# Editing a nanobody against an EthD family reductase

The starting design was a nanobody of 113 residues, a single antibody domain with three variable loops, CDR1, CDR2 and CDR3. It had no reliably predicted position on its target, an EthD family reductase from the Rhizobium/Agrobacterium group. All structures and verdicts on binding here came from computation, and none was checked by experiment.

Target sequence, possibly one domain of the protein: MRLAPGKYFLAAGAIWLAMTGAAFAEVTLNVSYSGNSSSHFDRDYYVRMHLPLVQKSWGSYGFEACSAFFPSDDKVGVVAVAVCKFKDKQSLDNAFNSSATAAVLDDVKNFTDLMPNRTISTPF

Starting design: QVQLQESGGGLVQAGGSLRLSCAASGNTSSIKLMGWYRQAPGKEREFVAAINTDGETVYADSVKGRFTISRDNAKNTVYLQMNSLKPEDTAVYYCASLKYSYWGQGTQVTVSS

Backbone model:
Amino acid sequence: MRLAPGKYFLAAGAIWLAMTGAAFAEVTLNVSYSGNSSSHFDRDYYVRMHLPLVQKSWGSYGFEACSAFFPSDDKVGVVAVAVCKFKDKQSLDNAFNSSATAAVLDDVKNFTDLMPNRTISTPF
Amino acid sequence: QVQLQESGGGLVQAGGSLRLSCAASGNTSSIKLMGWYRQAPGKEREFVAAINTDGETVYADSVKGRFTISRDNAKNTVYLQMNSLKPEDTAVYYCASLKYSYWGQGTQVTVSS
């Protein structure tokens, strides 16, 4: 009993196309603040005020979430990192081009005098 | 990669005007939200103004009515027209492509009383 192997071959080819889901792959915005133990960085404000502002500002642009991390050891020269997830690259681009982004950028003065570094990553 | 070149800084008397320019070069198709920050010695960096590709603008309260941000998309250049300058406007002014944290080296603006 042999089903048509060519049909399953073509179906396997369709699975190939589905594996290109990288076009819809989630992207991350990585925000880091360089500094040391003498640097001013208000961790409580960042988590309780700034990240909720980010959610409010970018929530309609395919923003998913941000998580904040504070290195235990300041020898690495970084005092804070945020990892913010977006649905895809277009969503991140739209969020940053929106007028809502100005409020996010202006709020930085309320928790640090450090300049943020931003990088964009895609999942492996 | 994007390179940002600021120009137009200098010394000016209070009440005077300056126009800063920021020319972007390299992969300019990624240029979206552009803006200006400033930092005086011993003070926190301060947001000044931003403009998106549609020409929508936002200003810090301290500069509203005195400063105007604009852009020329054909030249990939952003401008900051600074009028009615005050000594407290004295700072290094930085142009930025804010999505990717590309920053210029800054241009000094000094306002004498």

Residues are numbered sequentially along each chain, not by an antibody convention. Edits always refer to the binder. Each mutant was made from, and compared with, the working design, meaning the best one so far.

## The three binder loops

The first mutant changed leucine 33 to isoleucine in CDR1 and leucine 98 to methionine in CDR3. According to the prediction, these edits made the binder worse at holding the target. Both kept a hydrophobic side chain while altering its shape, but neither design had a dependable pose from which to read a cause.

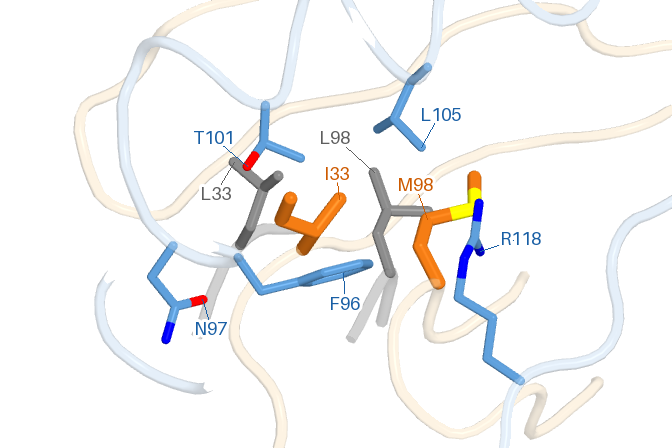
Leucine 33 to isoleucine and leucine 98 to methionine, with old side chains gray, new ones orange, and target residues, including Phe96 and Leu105, blue. The close-ups each come from a single predicted structure, whose polar contacts are dashed; the discussion ignores those that don't recur across predictions.

The mutant with glutamate 56 to serine in CDR2, leucine 98 to methionine and serine 101 to threonine in CDR3 showed reduced predicted binding. It removed a negative charge from CDR2, and its placement remained uncertain.

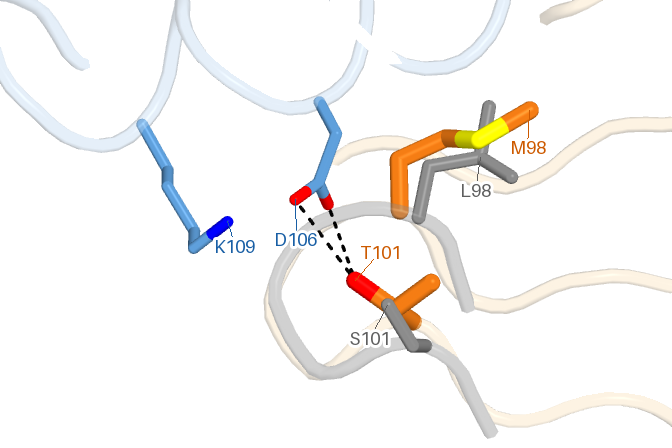
Leucine 98 to methionine and serine 101 to threonine, with the old binder laid onto the new pose and target Asp106 and Lys109 drawn.

The modeled complex suggested that lysine 32 to asparagine in CDR1, with aspartate 54 to glutamine in CDR2, left binding about the same. Replacing these charges with neutral amides produced no settled pose, and the edits were not kept.

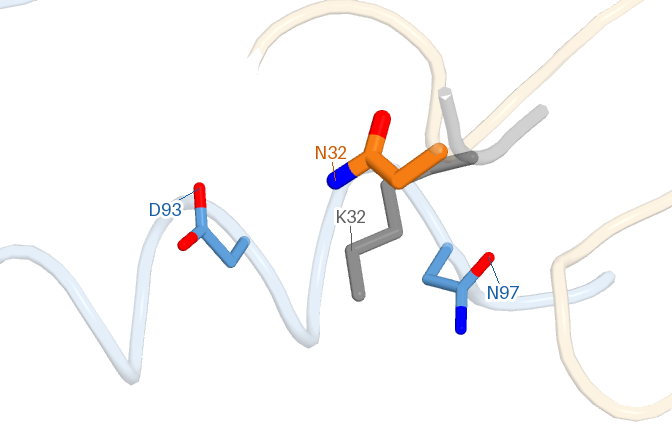
Lysine 32 to asparagine, with target Asp93 and Asn97.

Leucine 33 to phenylalanine, leucine 98 to asparagine and serine 101 to glycine could together be thought of as a downgrade to predicted binding. CDR1 gained bulk while CDR3 became more polar and flexible, but no trustworthy contacts showed which change mattered.

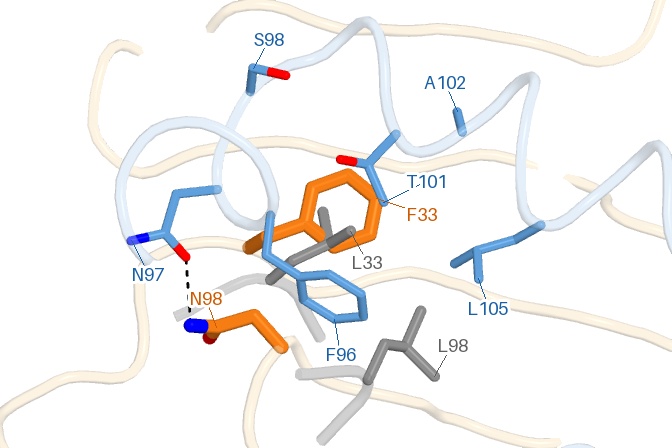
Leucine 33 to phenylalanine and leucine 98 to asparagine, with target Phe96, Asn97 and Leu105.

Owing to leucine 98 to tyrosine and serine 101 to alanine, the predicted complex weakened. The pose was again unresolved. Every mutant that had replaced binder Leu98 had now fared worse, although each also carried other edits.

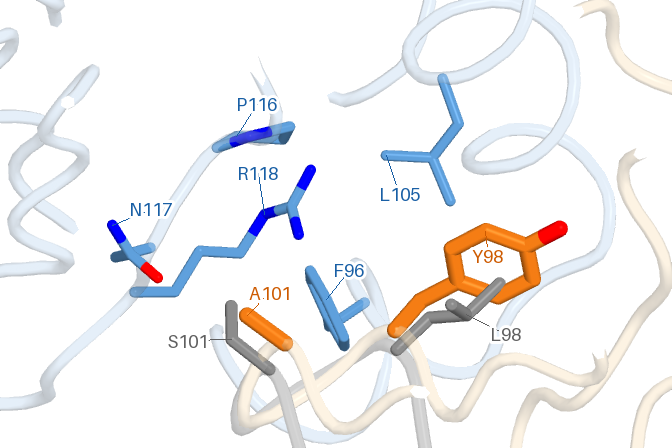
Leucine 98 to tyrosine and serine 101 to alanine, with target Phe96, Leu105 and Arg118.

Next came glutamate 56 to glutamine, lysine 99 to asparagine and serine 101 to tyrosine: a worse binder in the prediction. CDR2 and CDR3 each lost a charge, and the nanobody still had no definite site.

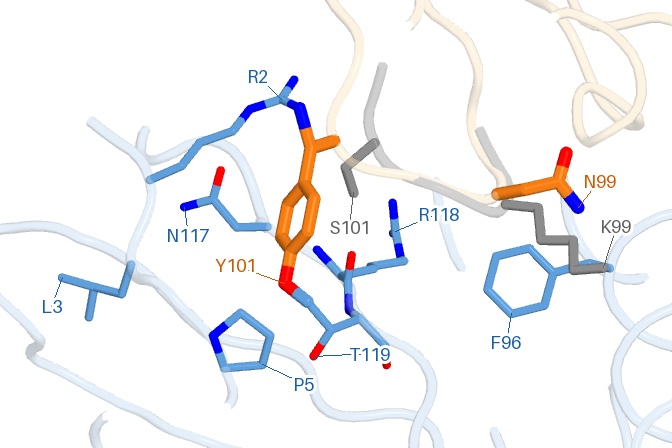
Lysine 99 to asparagine and serine 101 to tyrosine, with target Phe96, Asn117 and Arg118.

According to the prediction, threonine 53 to asparagine and glutamate 56 to asparagine left the binder less able to hold the target. These CDR2 amides could donate and accept hydrogen bonds, but no partners could be assigned with confidence.

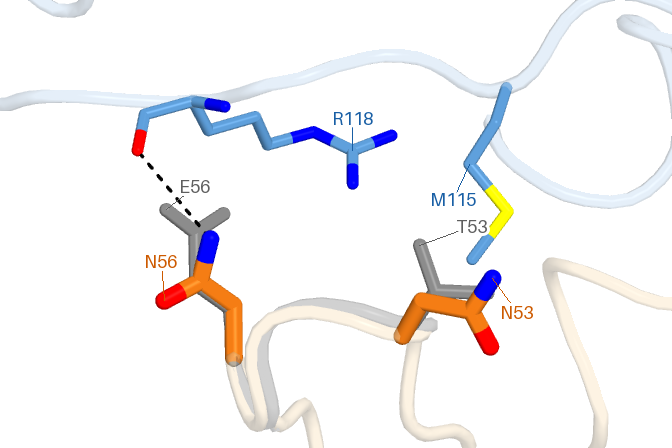
Threonine 53 and glutamate 56 to asparagine, with the old binder laid onto the new pose and target Met115 and Arg118 drawn.

## Position 101 and its neighbors

The mutant with lysine 99 to methionine and serine 101 to tyrosine showed essentially unchanged predicted binding. Methionine kept much of lysine's reach without its charge. The pose stayed uncertain, and the edits were dropped.

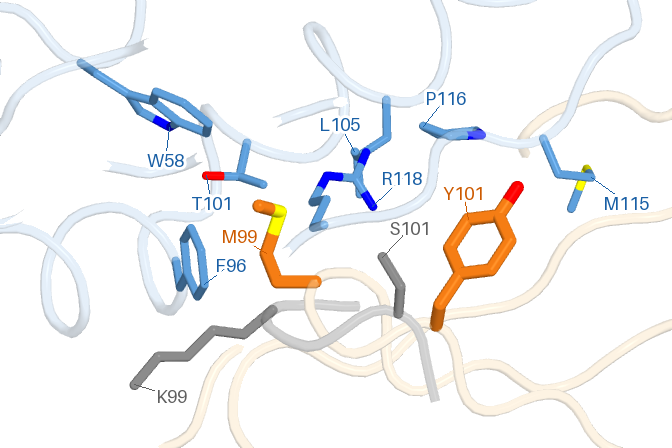
Lysine 99 to methionine and serine 101 to tyrosine, with target Phe96, Leu105 and Arg118.

The modeling suggested that leucine 33 to aspartate, with serine 101 to valine, loosened binding relative to the working design. A hydrophobic CDR1 position became charged and a polar CDR3 position became hydrophobic, with no reliable interface to explain the result.

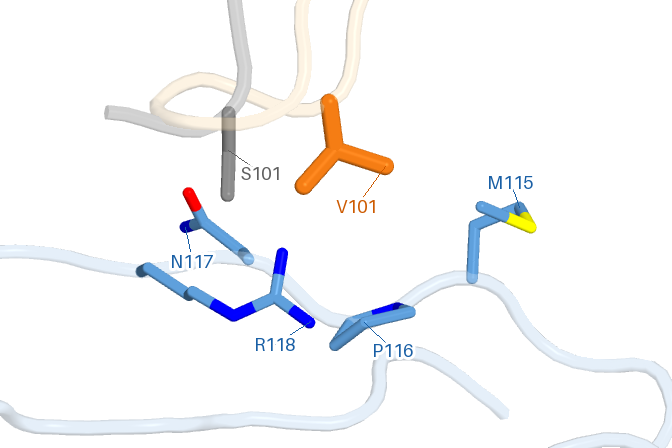
Serine 101 to valine, with target Met115, Pro116, Asn117 and Arg118.

Glutamate 56 to arginine and serine 101 to aspartate amounted to a downgrade in predicted binding. This pair reversed a charge in CDR2 and added one to CDR3, but no salt bridge could be inferred from so uncertain a pose.

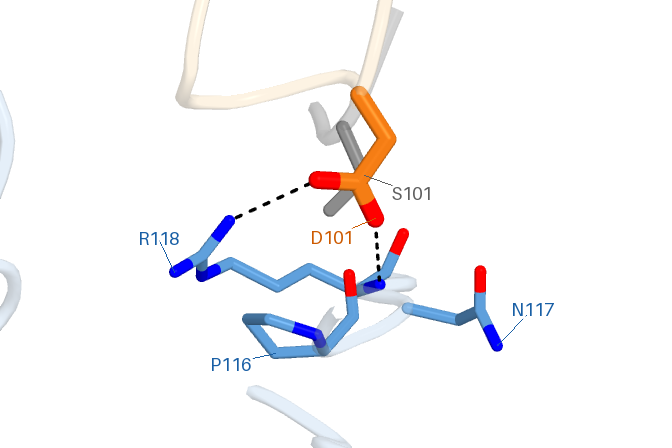
Serine 101 to aspartate, with target Pro116, Asn117 and Arg118.

With threonine 53 to tryptophan, lysine 99 to isoleucine and serine 101 to threonine, the modeled complex weakened. The added hydrophobic surface did not yield a well-defined placement.

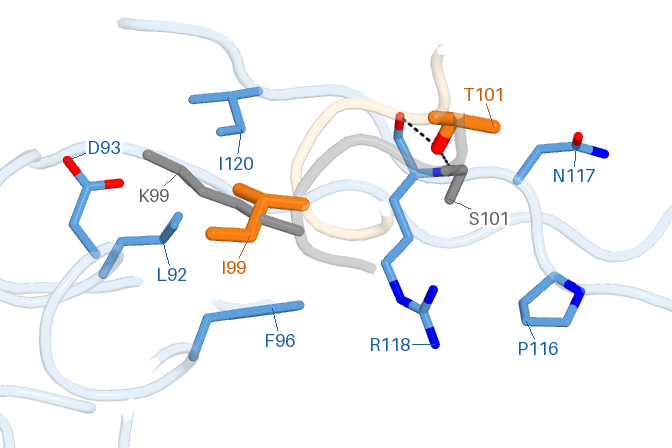
Lysine 99 to isoleucine and serine 101 to threonine, with target Leu92, Phe96, Arg118 and Ile120.

Then came threonine 53 to glycine, tyrosine 100 to asparagine and serine 101 to asparagine: a poorer predicted binder. CDR3 lost an aromatic ring and CDR2 a side chain. The pose was still unclear, and the starting sequence remained the working design.

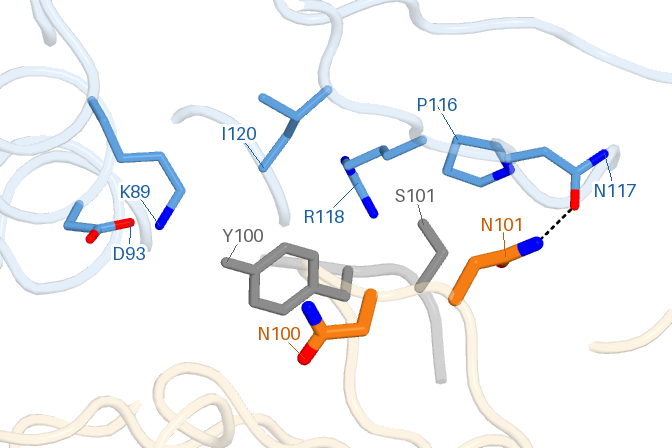
Tyrosine 100 and serine 101 to asparagine, with target Lys89, Asp93, Asn117 and Arg118.

According to the prediction, lysine 99 to alanine, tyrosine 100 to tryptophan and serine 101 to asparagine made the binder better at holding the target. A pose could now be read. Binder Ala99 packed against Phe96, on a target helix, and its backbone hydrogen-bonded to Arg118, on a target strand. Binder Trp100 made no lasting contact, and Asn101 only grazed target Pro116 and Arg118.

A small nonpolar group plausibly suited the phenylalanine ring better than a charged lysine had. Removing that charge had not been enough in earlier combinations, however, and no edit here could be credited alone. All three were carried into the new working design.

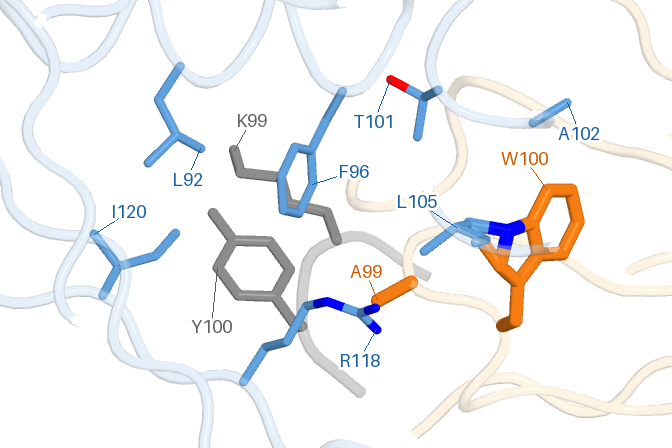
Lysine 99 to alanine and tyrosine 100 to tryptophan, with target Leu92, Phe96, Arg118 and Ile120.

## Positions 54 and 56 in CDR2, 99 and 100 in CDR3

The mutant with aspartate 54 to methionine and tryptophan 100 to tyrosine showed greatly improved predicted binding. The pose shifted. Where tryptophan had found no steady partner, binder Tyr100 hydrogen-bonded to target Lys89 and Asp93 and packed against both, as well as against Ile120. Tyrosine seemed well matched to this mixed surface, offering a hydroxyl to the charged groups and a ring to the hydrocarbon.

Binder Asp54 had brushed target Asn97, and Met54 extended this light contact to target Ser98 and Ser99. In CDR1, Ser29 gained a hydrogen bond to target Lys89, while Leu33 moved from target Thr101 to Phe96. Both edits were kept. The starting design had also carried Tyr100, so its contribution apparently depended on the surrounding residues.

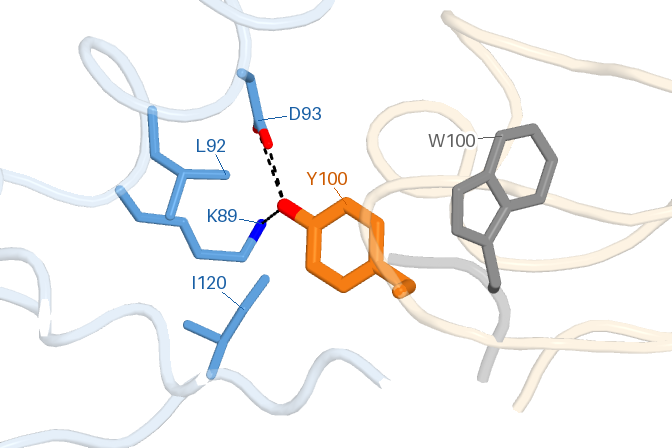
Tryptophan 100 to tyrosine, with the old binder laid onto the new pose and target Lys89, Leu92, Asp93 and Ile120 drawn.

The modeled complex suggested that glutamate 56 to aspartate and alanine 99 to leucine tightened binding relative to the working design. Alanine had packed only on target Phe96, whereas binder Leu99 also reached target Leu92 and Ile120, probably filling a hydrophobic patch between helix and strand. The shorter Asp56 still packed on target Ser99 but lost glutamate's hydrogen bond to it.

Elsewhere, binder Asn52 and Asn101 gained hydrogen bonds to the backbones of target Ser98 and Arg118, respectively. Binder Ser29 lost its bond to target Lys89, Tyr100 stopped packing on target Asp93, and binder Lys64 came near the like charge of target Lys109. Leucine's wider packing was the likeliest source of the net gain, though it was not tested alone. This mutant became the working design.

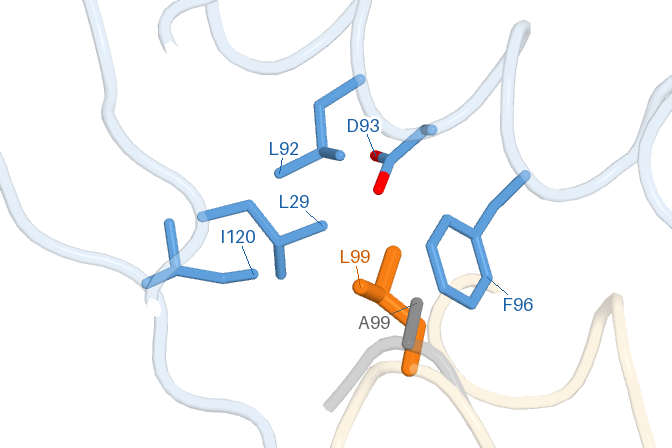
Alanine 99 to leucine, with target Leu29, Leu92, Phe96 and Ile120.

Methionine 54 to isoleucine, with tyrosine 100 to lysine, could be regarded as a severe downgrade to predicted binding. Binder Met54 had packed on target Ser98, and Tyr100 had engaged target Lys89, Asp93 and Ile120, but the mutant had no dependable pose at all. Lysine lacked the ring and may have been repelled by target Lys89, despite the nearby aspartate. The isoleucine could also have contributed, and neither edit was kept.

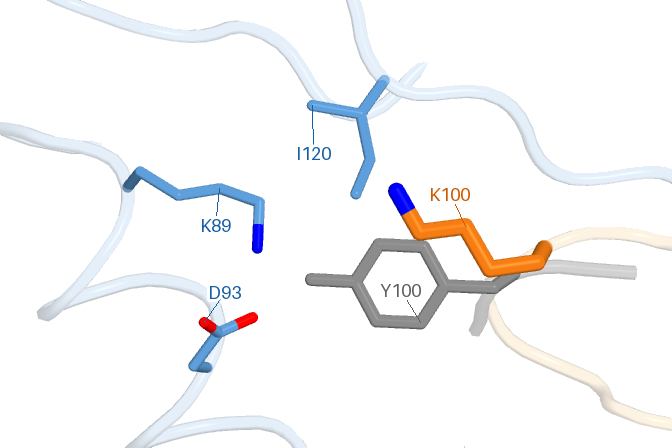
Tyrosine 100 to lysine, with target Lys89, Asp93 and Ile120.

## The contacts at target Asn97 and along CDR3

Owing to lysine 32 to proline and threonine 53 to isoleucine, the predicted complex weakened sharply. Binder Lys32 had packed on target Asn97, whereas proline only skimmed Asn97 and Asp93. Binder Thr53 had hydrogen-bonded to Asn97 through both backbone and side chain, and isoleucine kept only the packing.

Binder Met54 and Leu98 also lost their packing on target Ser98 and Leu105, respectively. New contacts from binder Leu33 to target Leu105 and from Asn52 to the backbone of target Phe96 evidently did not compensate. Loss of the threonine hydroxyl was a plausible cause, as was proline's constraint on CDR1. The working design stood.

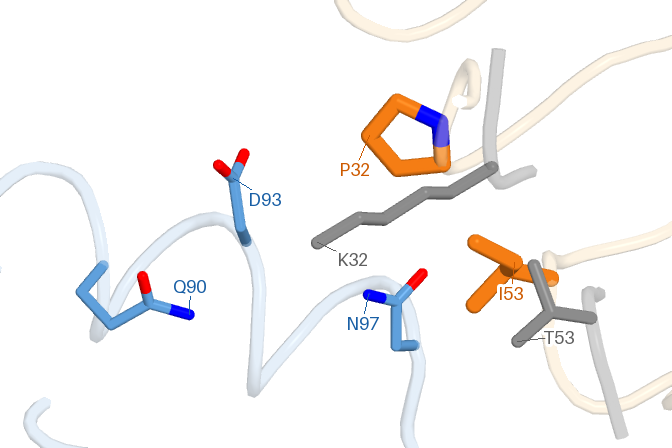
Lysine 32 to proline and threonine 53 to isoleucine, with target Gln90, Asp93 and Asn97.

Next were leucine 98 to glutamine and tyrosine 100 to phenylalanine: a far worse predicted binder. Binder Leu98 had packed on target Leu105 and hydrogen-bonded through its backbone to target Arg118, while glutamine merely brushed Arg118. Phenylalanine, which lacks tyrosine's hydroxyl, lost the hydrogen bonds to target Lys89 and Asp93 and the packing on Ile120, retaining only faint contact with the charged pair. Either edit might have unseated CDR3, and both were discarded.

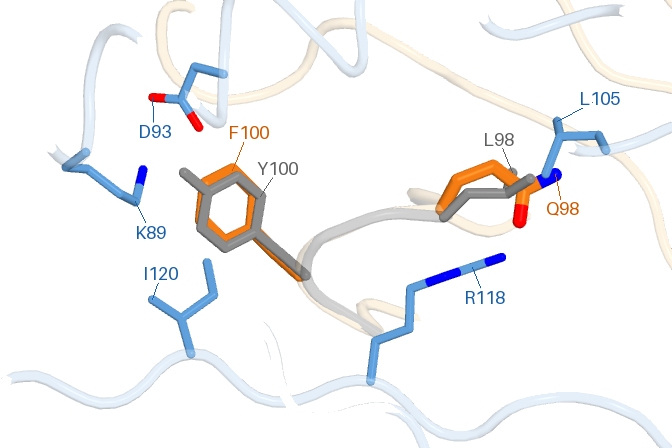
Leucine 98 to glutamine and tyrosine 100 to phenylalanine, with target Lys89, Asp93, Leu105, Arg118 and Ile120.

According to the prediction, aspartate 56 to serine and leucine 99 to isoleucine made the binder much worse at holding the target. Binder Ser56 traded aspartate's packing on target Ser99 for glancing contact with target Ser98, Ser99 and Ala102. Binder Ile99 kept target Phe96 but lost Leu92 and Ile120. Isoleucine branches closer to the backbone than leucine, which may have limited its reach into this patch.

Binder Met54 and Leu98 again lost their packing, while Leu33 gained target Leu105. The effects of the two edits could not be separated, and neither was kept.

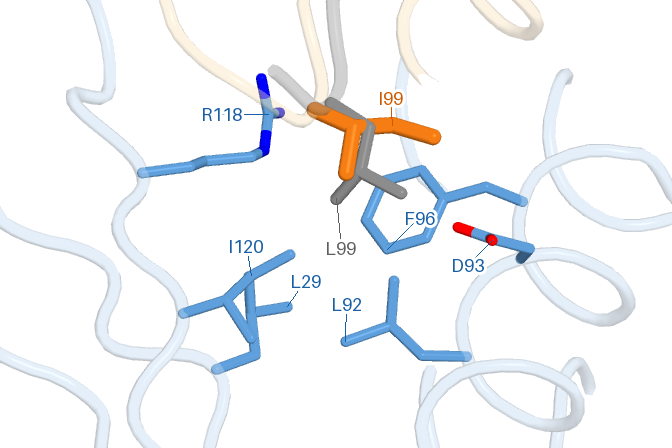
Leucine 99 to isoleucine, with target Leu92, Phe96, Arg118 and Ile120.

## The whole interface

The best design overall carried aspartate 54 to methionine, glutamate 56 to aspartate, lysine 99 to leucine and serine 101 to asparagine. Its predicted binding was far better than that of the starting design, and its interface was modeled with confidence.

Final design: QVQLQESGGGLVQAGGSLRLSCAASGNTSSIKLMGWYRQAPGKEREFVAAINTMGDTVYADSVKGRFTISRDNAKNTVYLQMNSLKPEDTAVYYCASLLYNYWGQGTQVTVSS

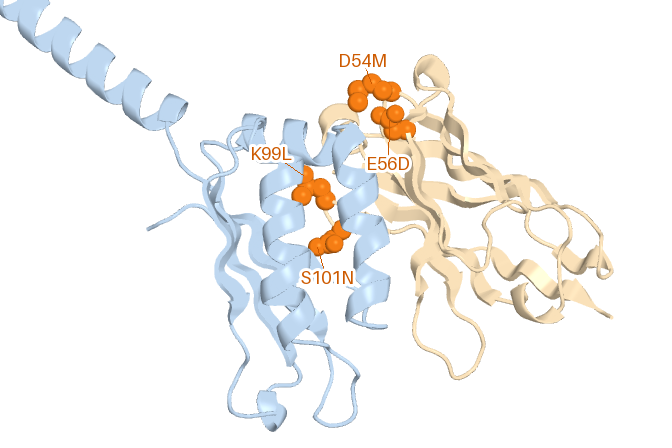
The whole final complex, with the target pale blue, the binder pale orange, and side chains that differ from the start as orange spheres.

Because edits always came in groups, the preferences at single positions remained inferences. The predictions favored a CDR3 that bridged the target's helical face and neighboring strand. They favored leucine at binder position 98 against target Leu105, and leucine at 99 against target Leu92, Phe96 and Ile120. Tyrosine at 100 supplied a ring and a hydroxyl for target Lys89 and Asp93, and asparagine at 101 hydrogen-bonded to target Asn117 and the backbone of Arg118.

Around target Asn97, the favored arrangement was polar, with binder Asn52 and Thr53 providing hydrogen bonds and Lys32 packing alongside. Binder Leu33 covered target Phe96, Met54 and Asp56 rested on target Ser98 and Ser99, and Val58 met target Ala102, Leu105 and Asp106. In the unedited framework, Tyr37, Arg45 and Trp103 packed on target Met115. Binder Asp61 formed a salt bridge with target Lys109, although like charges remained close between Asp61 and target Asp106, and between binder Lys64 and target Lys109.

The predictions disfavored combinations that replaced binder Leu98, put isoleucine at 99, put lysine or phenylalanine at 100, or paired proline at 32 with loss of the hydroxyl at 53. Overall, they favored well-fitted leucines on the target's hydrophobic patches, flanked by side chains able to hydrogen-bond to its polar rim.